# Reshaping a minibinder against a C2H2-type domain-containing protein

Our target is a C2H2-type domain-containing protein, or a portion of one: MLTIDCKDVLSIKNELLVYVADKVAAIPTLKQHQFTLSTFDDDDIIDADLVISAIKEYLDSIDEGKNFAVISNDRKINITSISGRVIERESVEQSEMFTCTHCGFVTRYQVELNVHMRIHYL

Our starting design is a helical minibinder of 76 residues: SNYELKKILKEQKEKVEKFADENFSDEIKEKAKKLGKDAEEEIKKELSEEEANIALIHFYRRLFEYLKRLKKRLNQ

Predicted complex (target, then binder):
């Protein structure tokens, strides 16, 4: 399990979660100030360097890469504002997101949430 | 690439089916297989090939995690 602390980038937490989880094919769980990435098998370890790279790619895509440091320490990744930069919600395109109320799974696609929800009723 | 995603998807689906076959009654096995078939049909109908493969990988990973928890509960 890998934790991404988003306290300094709360406005993009959900978008970042979707981008990163898709990039590393991991299972995301959304929380208030962070999200976690987990794998299918306890023996499978998510490569933190791949996750850091994905976070930096997303930040660069919104012209914020120079304003934040992305540092890992013992299965936790912190995204820290270097310059005191605060990303405003209105400056970032907000996507509609669908969240599972049972486990916190998040997706951009209604059809994906729909089929995921059926897992909980099995 | 889509080829690599399809390979990962096949591996995840086989892992789920093997776990279900080894650990559950025919009822649960058949429900899991139907759930997978329905998810594949519905997701492929609405999403692009790349998006569908990623979504189905997530689906089978979540299903496997759920089946592991279900087996643990049934053993309690």
């Amino acid at each position: 399990m890998l934790t991404i602390d988003c306290k300094d980038v709360l406005s993009i937490k959900n978008e970042l979660l979707v981008y990163v989880a898709d990039k590393v094919a991991a299972i995301p769980t959304l929380k208030q100030h962070q999200f976690t990435l987990s794998t299918f098998d306890d023996d499978d370890i998510i490569d933190a360097d791949l996750v850091i790279s994905a976070i930096k790619e997303y930040l660069d895509s919104i012209d914020e890469g120079k304003n934040f440091a992305v540092i890992s320490n013992d299965r936790k990744i912190n995204i820290t504002s270097i310059s005191g930069r605060v990303i405003e919600r209105e400056s970032v395109e907000q996507s509609e997101m669908f969240t599972c109320t049972h486990c916190g799974f998040v997706t951009r696609y209604q059809v994906e949430l729909n089929v995921h929800m059926r897992i909980h009723y099995l | 690439s889509n080829y690599e995603l399809k390979k990962i998807l096949k591996e995840q689906k086989e892992k789920v089916e093997k776990f279900a076959d080894e650990n559950f009654s025919d009822e649960i096995k058949e429900k899991a297989k139907k759930l997978g078939k329905d998810a594949e049909e519905e997701i492929k109908k609405e999403l692009s090939e790349e998006e569908a493969n990623i979504a189905l990988i997530h689906f089978y990973r979540r299903l496997f995690e759920y089946l592991k928890r279900l087996k643990k509960r049934l053993n309690q």

Let's begin with the site. The binder's second helix lies against a target helix bearing Val111, Val115, Arg118 and Ile119. Its third helix reaches from there across target Phe105, Ile27 and Phe40, and meets the target's acidic Asp22 and Glu112.

Each round makes one or two substitutions in the current lead, the best binder so far. All the structures, and every verdict on whether binding rises, falls or holds, come from computation rather than measurement.

## Round 1: lysine in place of Leu5, histidine in place of Arg62

The predicted grip of this variant on the target tightens greatly. On the first helix, Lys5 reaches target Ala25, where leucine had no lasting contact. On the third, His62 keeps arginine's packing against target Ile27, Phe105 and His116, adds Phe40, and trades a hydrogen bond to the Pro28 backbone for one to His116. We cannot divide the credit, and both substitutions go forward.

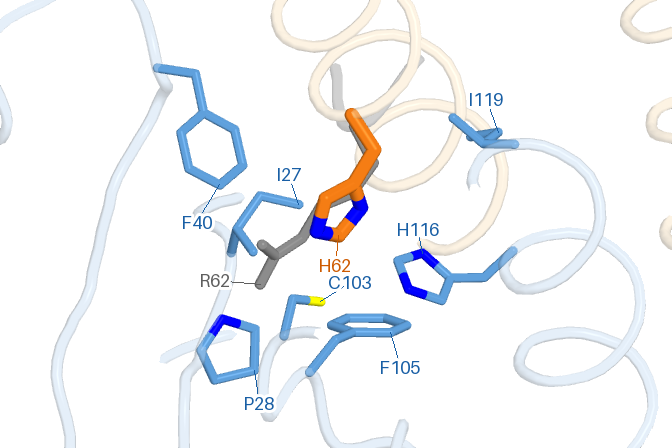
Histidine (orange) in place of Arg62 (gray), with target residues including Ile27, Phe40, Phe105 and His116 in blue. These views use one predicted model apiece and draw its polar contacts as dashes; the text goes by what most predictions agree on, which may be fewer bonds.

## Round 2: leucine in place of Lys5, histidine in place of Lys15

This pair is predicted to impair binding. Leu5 lets go of target Ala25, and His15 loses lysine's salt bridge to target Asp41, plausibly because histidine is shorter and mostly uncharged. Either loss on the first helix could matter, and we keep the current lead.

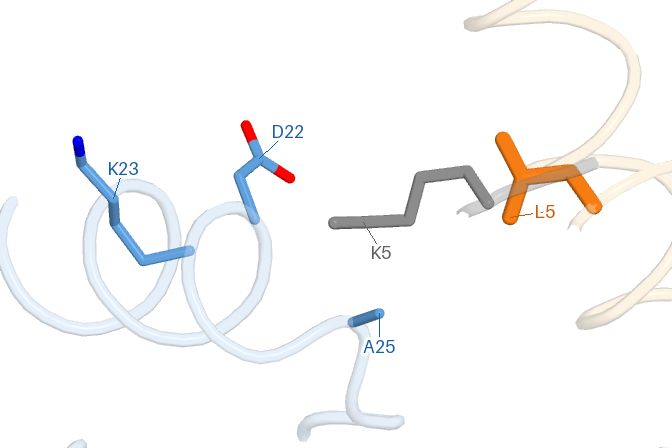
Leucine in place of Lys5, near target Asp22, Lys23 and Ala25.

## Round 3: methionine in place of Glu65

The Met65 variant's modelled grip is looser than before. Both side chains rest against target Phe40 from the third helix, so the local contact explains little. Farther away, binder Lys5 and Ile57 leave target Ala25, and binder Lys15 loses its salt bridge. Glutamate stays.

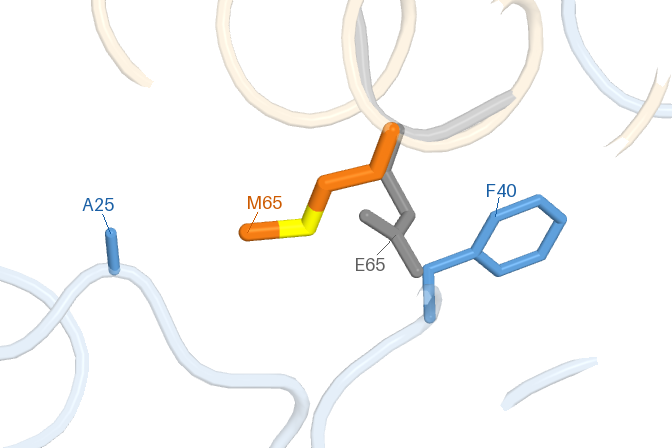
Methionine in place of Glu65, with target Ala25 and Phe40, the old binder overlaid on the new pose.

## Round 4: arginine in place of His58

In the Arg58 variant, predicted recognition of the target is better. From the third helix, histidine offered hydrogen bonds to target Glu112 and the Ala26 backbone. Arginine forms salt bridges with both Asp22 and Glu112 of the target while lying against Ala25, Ala26, Ile27 and Phe105. A long, positive side chain seems well suited to this greasy patch flanked by acids. This becomes the current lead.

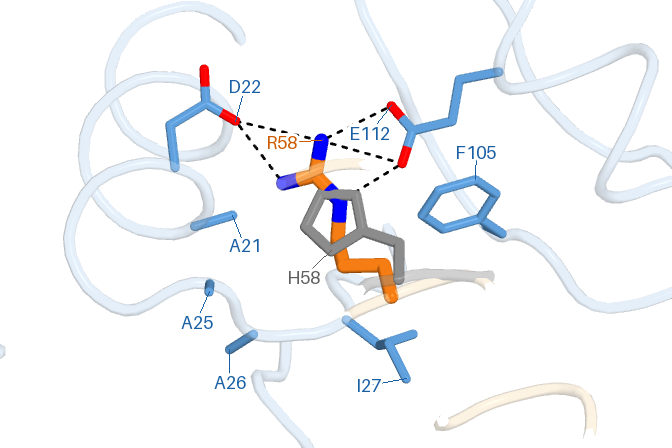
Arginine in place of His58, among target Asp22, Ile27, Phe105 and Glu112.

## Round 5: isoleucine in place of Leu35, aspartate in place of Ile57

The computed effect on binding, judged against the current lead, is a large reduction. On the second helix, Ile35 touches target Arg118 and Ile119 just as leucine did. On the third, Asp57 gives up isoleucine's contact with target Ala25. A charge at that nonpolar contact is the likelier culprit, though we haven't isolated it. Neither substitution is kept.

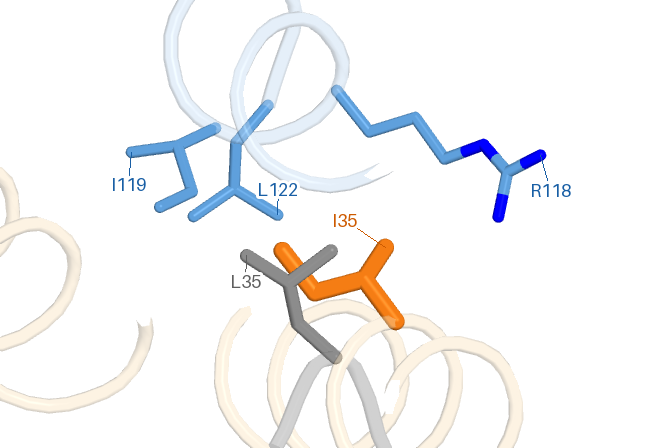
Isoleucine in place of Leu35, beside target Arg118, Ile119 and Leu122.

## Round 6: methionine in place of Leu63

The predicted grip of the Met63 variant neither tightens nor loosens appreciably. This third-helix position still meets target Ile119, and the longer side chain now reaches Leu122 too. An extra contact need not bring a benefit, and leucine stays.

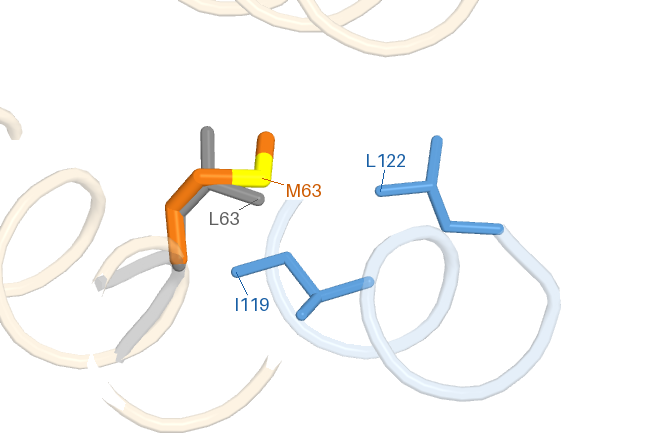
Methionine in place of Leu63, beside target Ile119 and Leu122.

## Round 7: lysine in place of Glu51, isoleucine in place of Phe59

Together, these third-helix substitutions are expected to improve binding. Lys51 stays against target Tyr109 but lacks glutamate's hydrogen bond. Ile59 keeps phenylalanine's contact with target Val115 and touches His116 instead of Ile119. The smaller side chain may let the helices settle together, although either change could be responsible. Both enter the current lead.

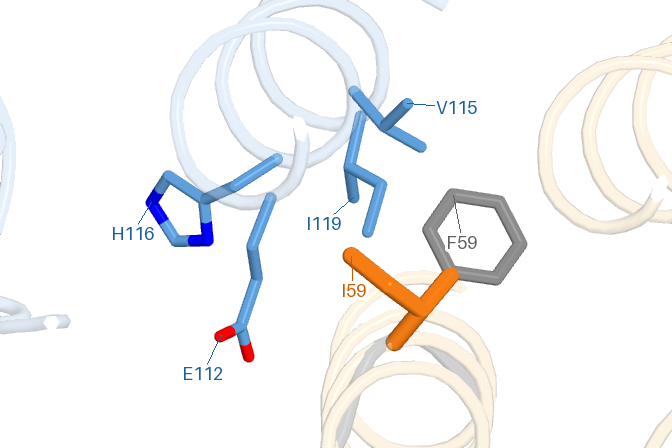
Isoleucine in place of Phe59, with target Glu112, Val115, His116 and Ile119.

## Round 8: arginine in place of Leu63

The Arg63 variant's computed grip is hardly tighter or looser than before. In the current lead, leucine only grazes target Ile119 and Leu122, and arginine merely brushes Ile119. Such a marginal position apparently has room for a charge. We don't adopt the change.

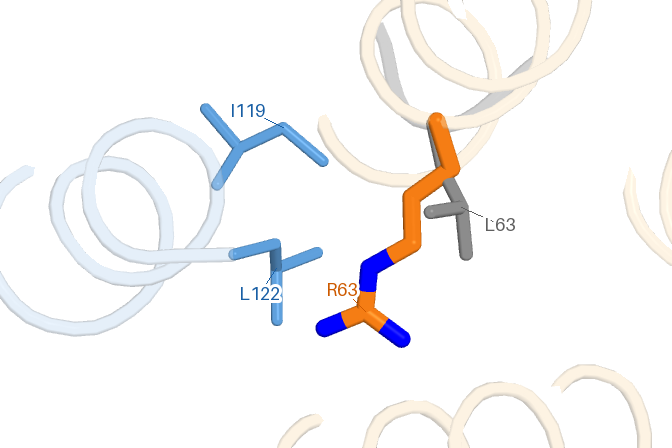
Arginine in place of Leu63, near target Ile119 and Leu122.

## Round 9: lysine in place of Ile43, alanine in place of Arg58

Here, predicted recognition of the target is far poorer. The variant cannot be placed reliably, so we can reason only from the old contacts. Ile43, on the second helix, covered target Val111 and Val115, an unpromising surface for a charge. Alanine cannot replace the salt bridges from Arg58 to target Asp22 and Glu112. Both changes could hurt, and both are dropped.

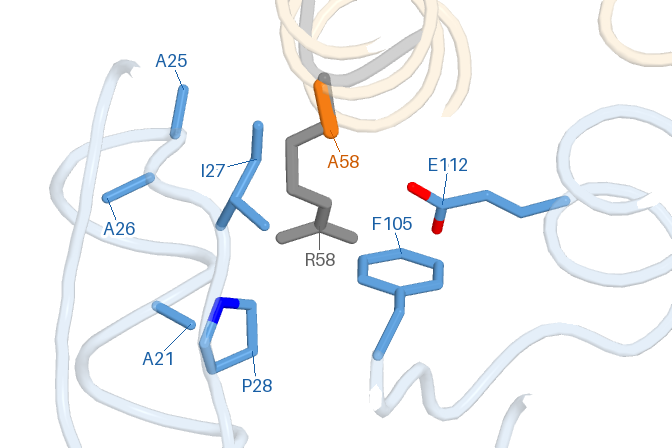
Alanine in place of Arg58, overlaid on the earlier design's pose, with target Ile27, Phe105 and Glu112.

## Round 10: leucine in place of Glu46

The predicted effect of Leu46 on binding is roughly neutral. At the end of the second helix, either side chain leans on target Val111. Perhaps glutamate's carbon atoms already supply the packing that is useful here. The current lead stands.

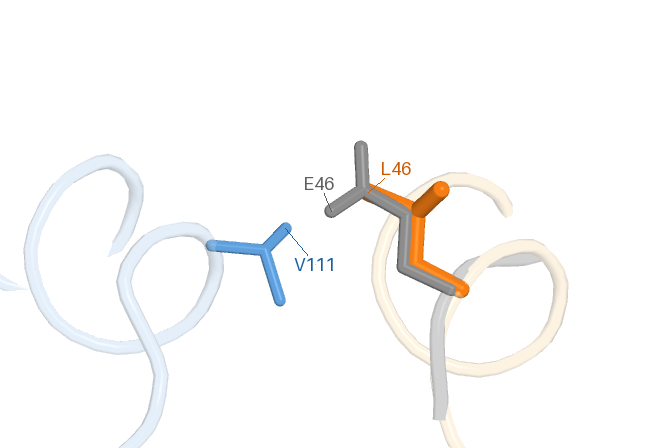
Leucine in place of Glu46, next to target Val111.

## Round 11: phenylalanine in place of both Arg58 and Leu63

The modelled grip of this variant loosens sharply. Phe63 makes fuller contact with target Ile119 and Leu122, and Phe58 still lies against target Ala25, Ala26 and Phe105. But notice that the salt bridges to target Asp22 and Glu112 are gone. Since position 63 has tolerated other changes, the missing charge is our main suspect. We keep neither substitution.

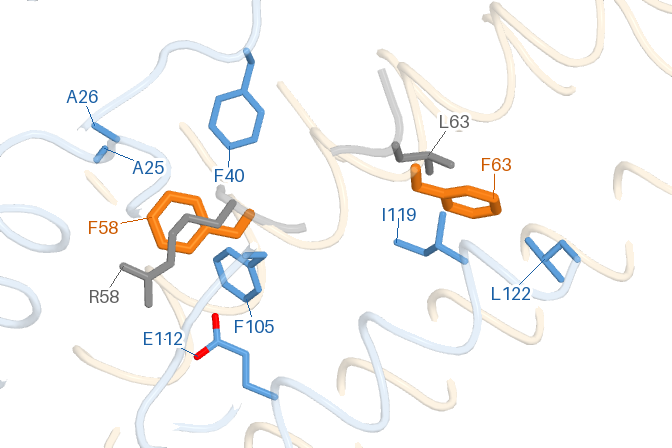
Phenylalanine in place of Arg58 and Leu63, with target Ala25, Phe105, Glu112, Ile119 and Leu122.

## Round 12: arginine in place of His62, asparagine in place of Glu65

This pair is expected to make little difference to binding. Arg62 leaves target Ile27, Phe40 and Phe105, but lies along His116 and Ile119 and moves its hydrogen bond from His116 to His120. Asn65 preserves the contact with target Phe40. The new contacts may offset the lost ones, and the current lead is unchanged.

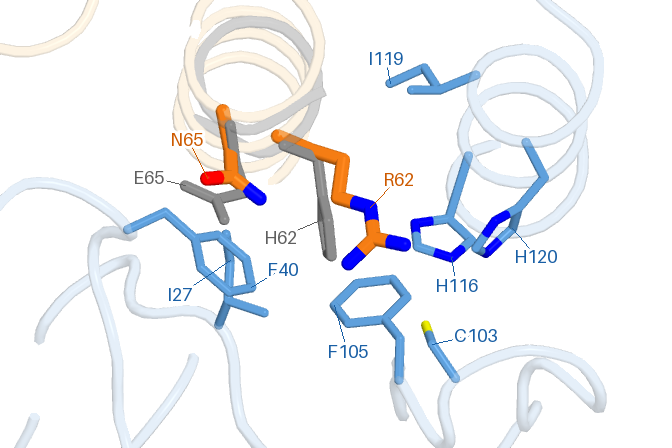
Arginine in place of His62 and asparagine in place of Glu65, with target Phe40, His116, Ile119 and His120.

## Round 13: valine in place of Lys15, glutamate in place of Leu47

This variant's predicted grip is much looser than before. Val15 loses the salt bridge to target Asp41. In the binder's loop, Glu47 abandons target Val111, forming a salt bridge with Arg108 and a hydrogen bond with Tyr109. The whole binder shifts, and its Leu35 and Glu42 lose contacts along the target helix. The new polar bonds apparently cannot repay those losses, so we discard the pair.

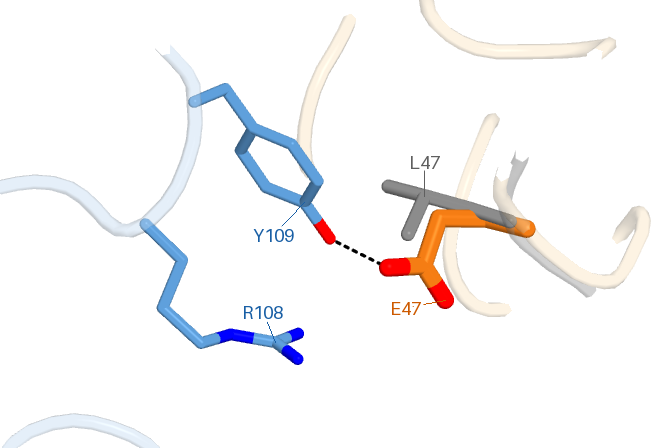
Glutamate in place of Leu47, with target Arg108 and Tyr109, the old binder overlaid on the new pose.

## Round 14: tyrosine in place of Lys5, glutamine in place of Leu47

In this variant, computed recognition of the target is essentially intact. Tyr5, like lysine, hydrogen-bonds to the backbone of target Lys23, and rests on that residue instead of Ala25. Gln47 loses target Val111 but holds Tyr109. Both positions seem to allow some variety, though we carry neither change forward.

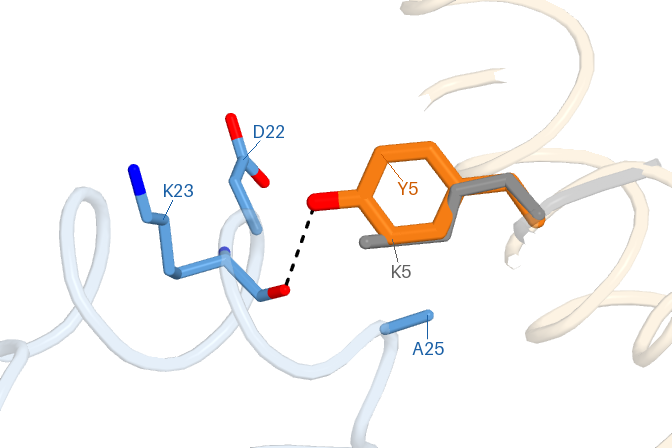
Tyrosine in place of Lys5, near target Asp22, Lys23 and Ala25.

## Round 15: methionine in place of Glu46, tryptophan in place of Arg61

The modelled effect on binding, against the current lead, is a steep reduction. Met46 retains the contact with target Val111. On the third helix, Trp61 keeps target Ile27 and finds Phe40 and the Thr39 backbone, but sacrifices arginine's salt bridge to Asp44 and hydrogen bond to the Ala25 backbone. Binder Lys5 and Lys15 lose their polar links too. Because position 46 accepted leucine, suspicion falls on the bulky, uncharged tryptophan. Both changes are set aside.

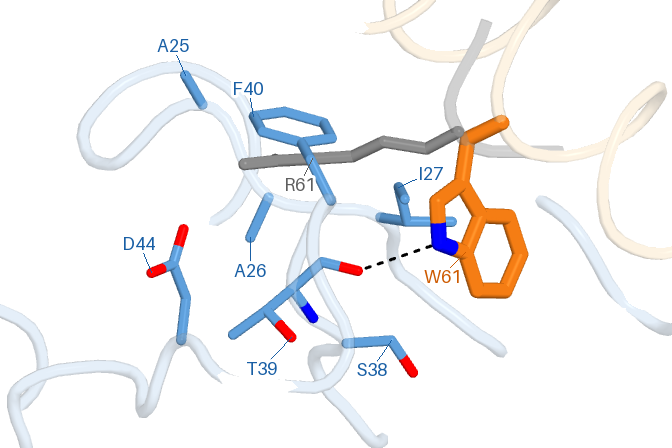
Tryptophan in place of Arg61, among target Ala25, Ile27, Thr39, Phe40 and Asp44.

## Round 16: arginine in place of Ile43

The predicted grip of the Arg43 variant loosens greatly. Isoleucine covered target Val111 and Val115; arginine hydrogen-bonds to the Val111 backbone and touches Glu112, but leaves Val115. Binder Glu42 also loses its salt bridge to target Arg118. This time one substitution is responsible, and it suggests that the two valines favor a compact, nonpolar partner. Isoleucine stays.

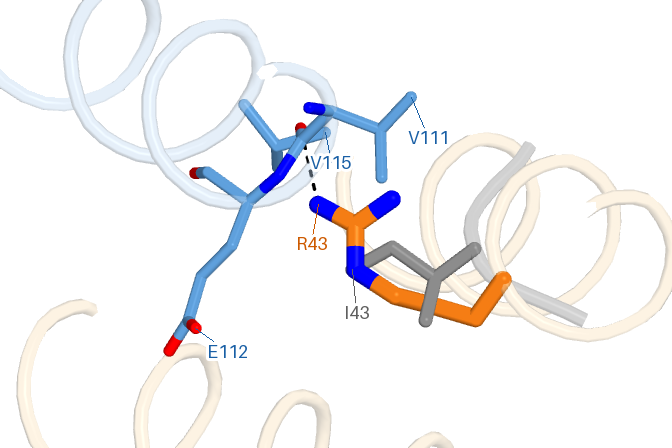
Arginine in place of Ile43, beside target Val111, Glu112 and Val115.

## Round 17: leucine in place of Lys5

On its own, Leu5 is predicted to leave binding about the same. It loses the hydrogen bond to the backbone of target Lys23 and only skims Ala25, so those contacts look dispensable. That points to the change at binder Lys15 as the trouble in round 2, although the surrounding design has since changed. We retain lysine.

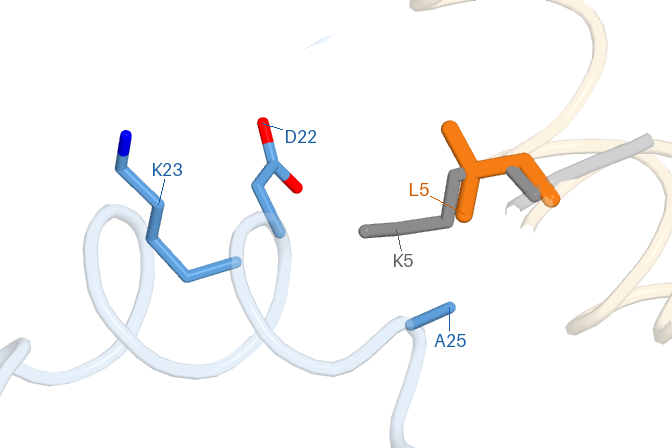
Leucine in place of Lys5, with target Asp22, Lys23 and Ala25.

## Round 18: phenylalanine in place of Leu35, serine in place of Asp38

This variant's expected grip is scarcely tighter or looser than before. On the second helix, Phe35 keeps target Arg118 and Ile119 while exchanging Leu122 for Val115. Ser38 hydrogen-bonds to target Arg118, which aspartate hardly reached. It looks like an even trade, and the current lead remains.

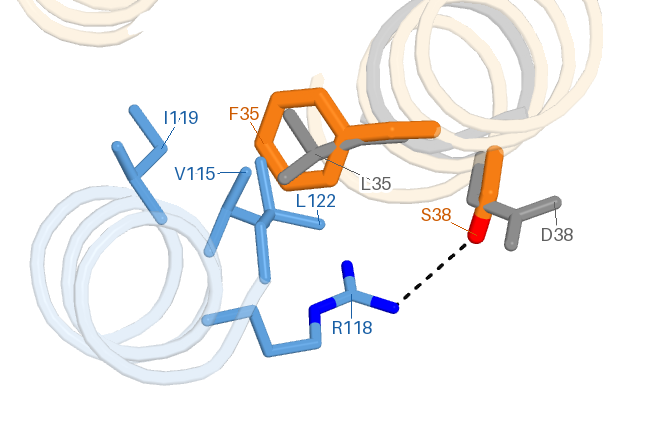
Phenylalanine in place of Leu35 and serine in place of Asp38, with target Val115, Arg118, Ile119 and Leu122.

## The design, and what this target wants

The best design overall comes from round 7: SNYEKKKILKEQKEKVEKFADENFSDEIKEKAKKLGKDAEEEIKKELSEEKANIALIRIYRHLFEYLKRLKKRLNQ

It carries Lys5, Lys51, Arg58, Ile59 and His62 as its substitutions. Its interface is confidently modelled, and its predicted binding is far better than the starting design's.

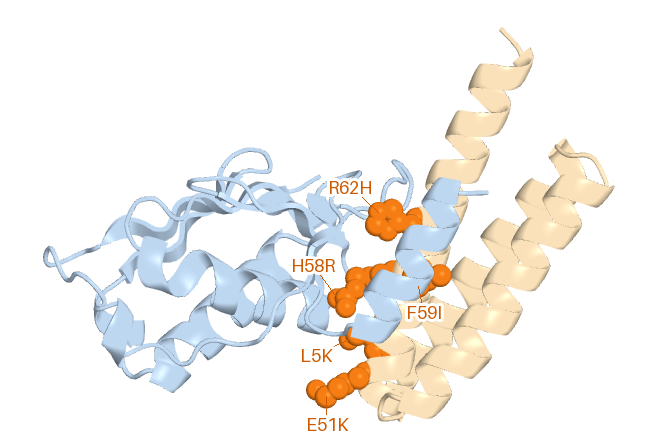
The final complex, with the target pale blue, the binder pale orange and side chains that differ from the start as orange spheres.

So what should we take away? The predictions favor long, positive side chains facing the target's acids: binder Arg58 between Asp22 and Glu112, binder Arg61 at Asp44, and binder Lys15 at Asp41. The case for Arg58 is the most direct, since the other two change only in pairs.

They also favor compact, nonpolar side chains on the target's nonpolar patches, most clearly binder Ile43 against target Val111 and Val115, and more tentatively binder Ile57 and Ile59. Binder His62 nestles among the target's aromatic rings, although arginine, paired with Asn65, later does about as well. Binder positions 5, 46 and 63 are comparatively forgiving.

Finally, the predictions argue against arginine at binder position 43 and methionine at 65. With less certainty, they discourage acids at 47 or 57 and any loss of positive charge at 15, 58 or 61. They favor preserving those salt bridges and the nonpolar packing beside them over adding contacts at the edge.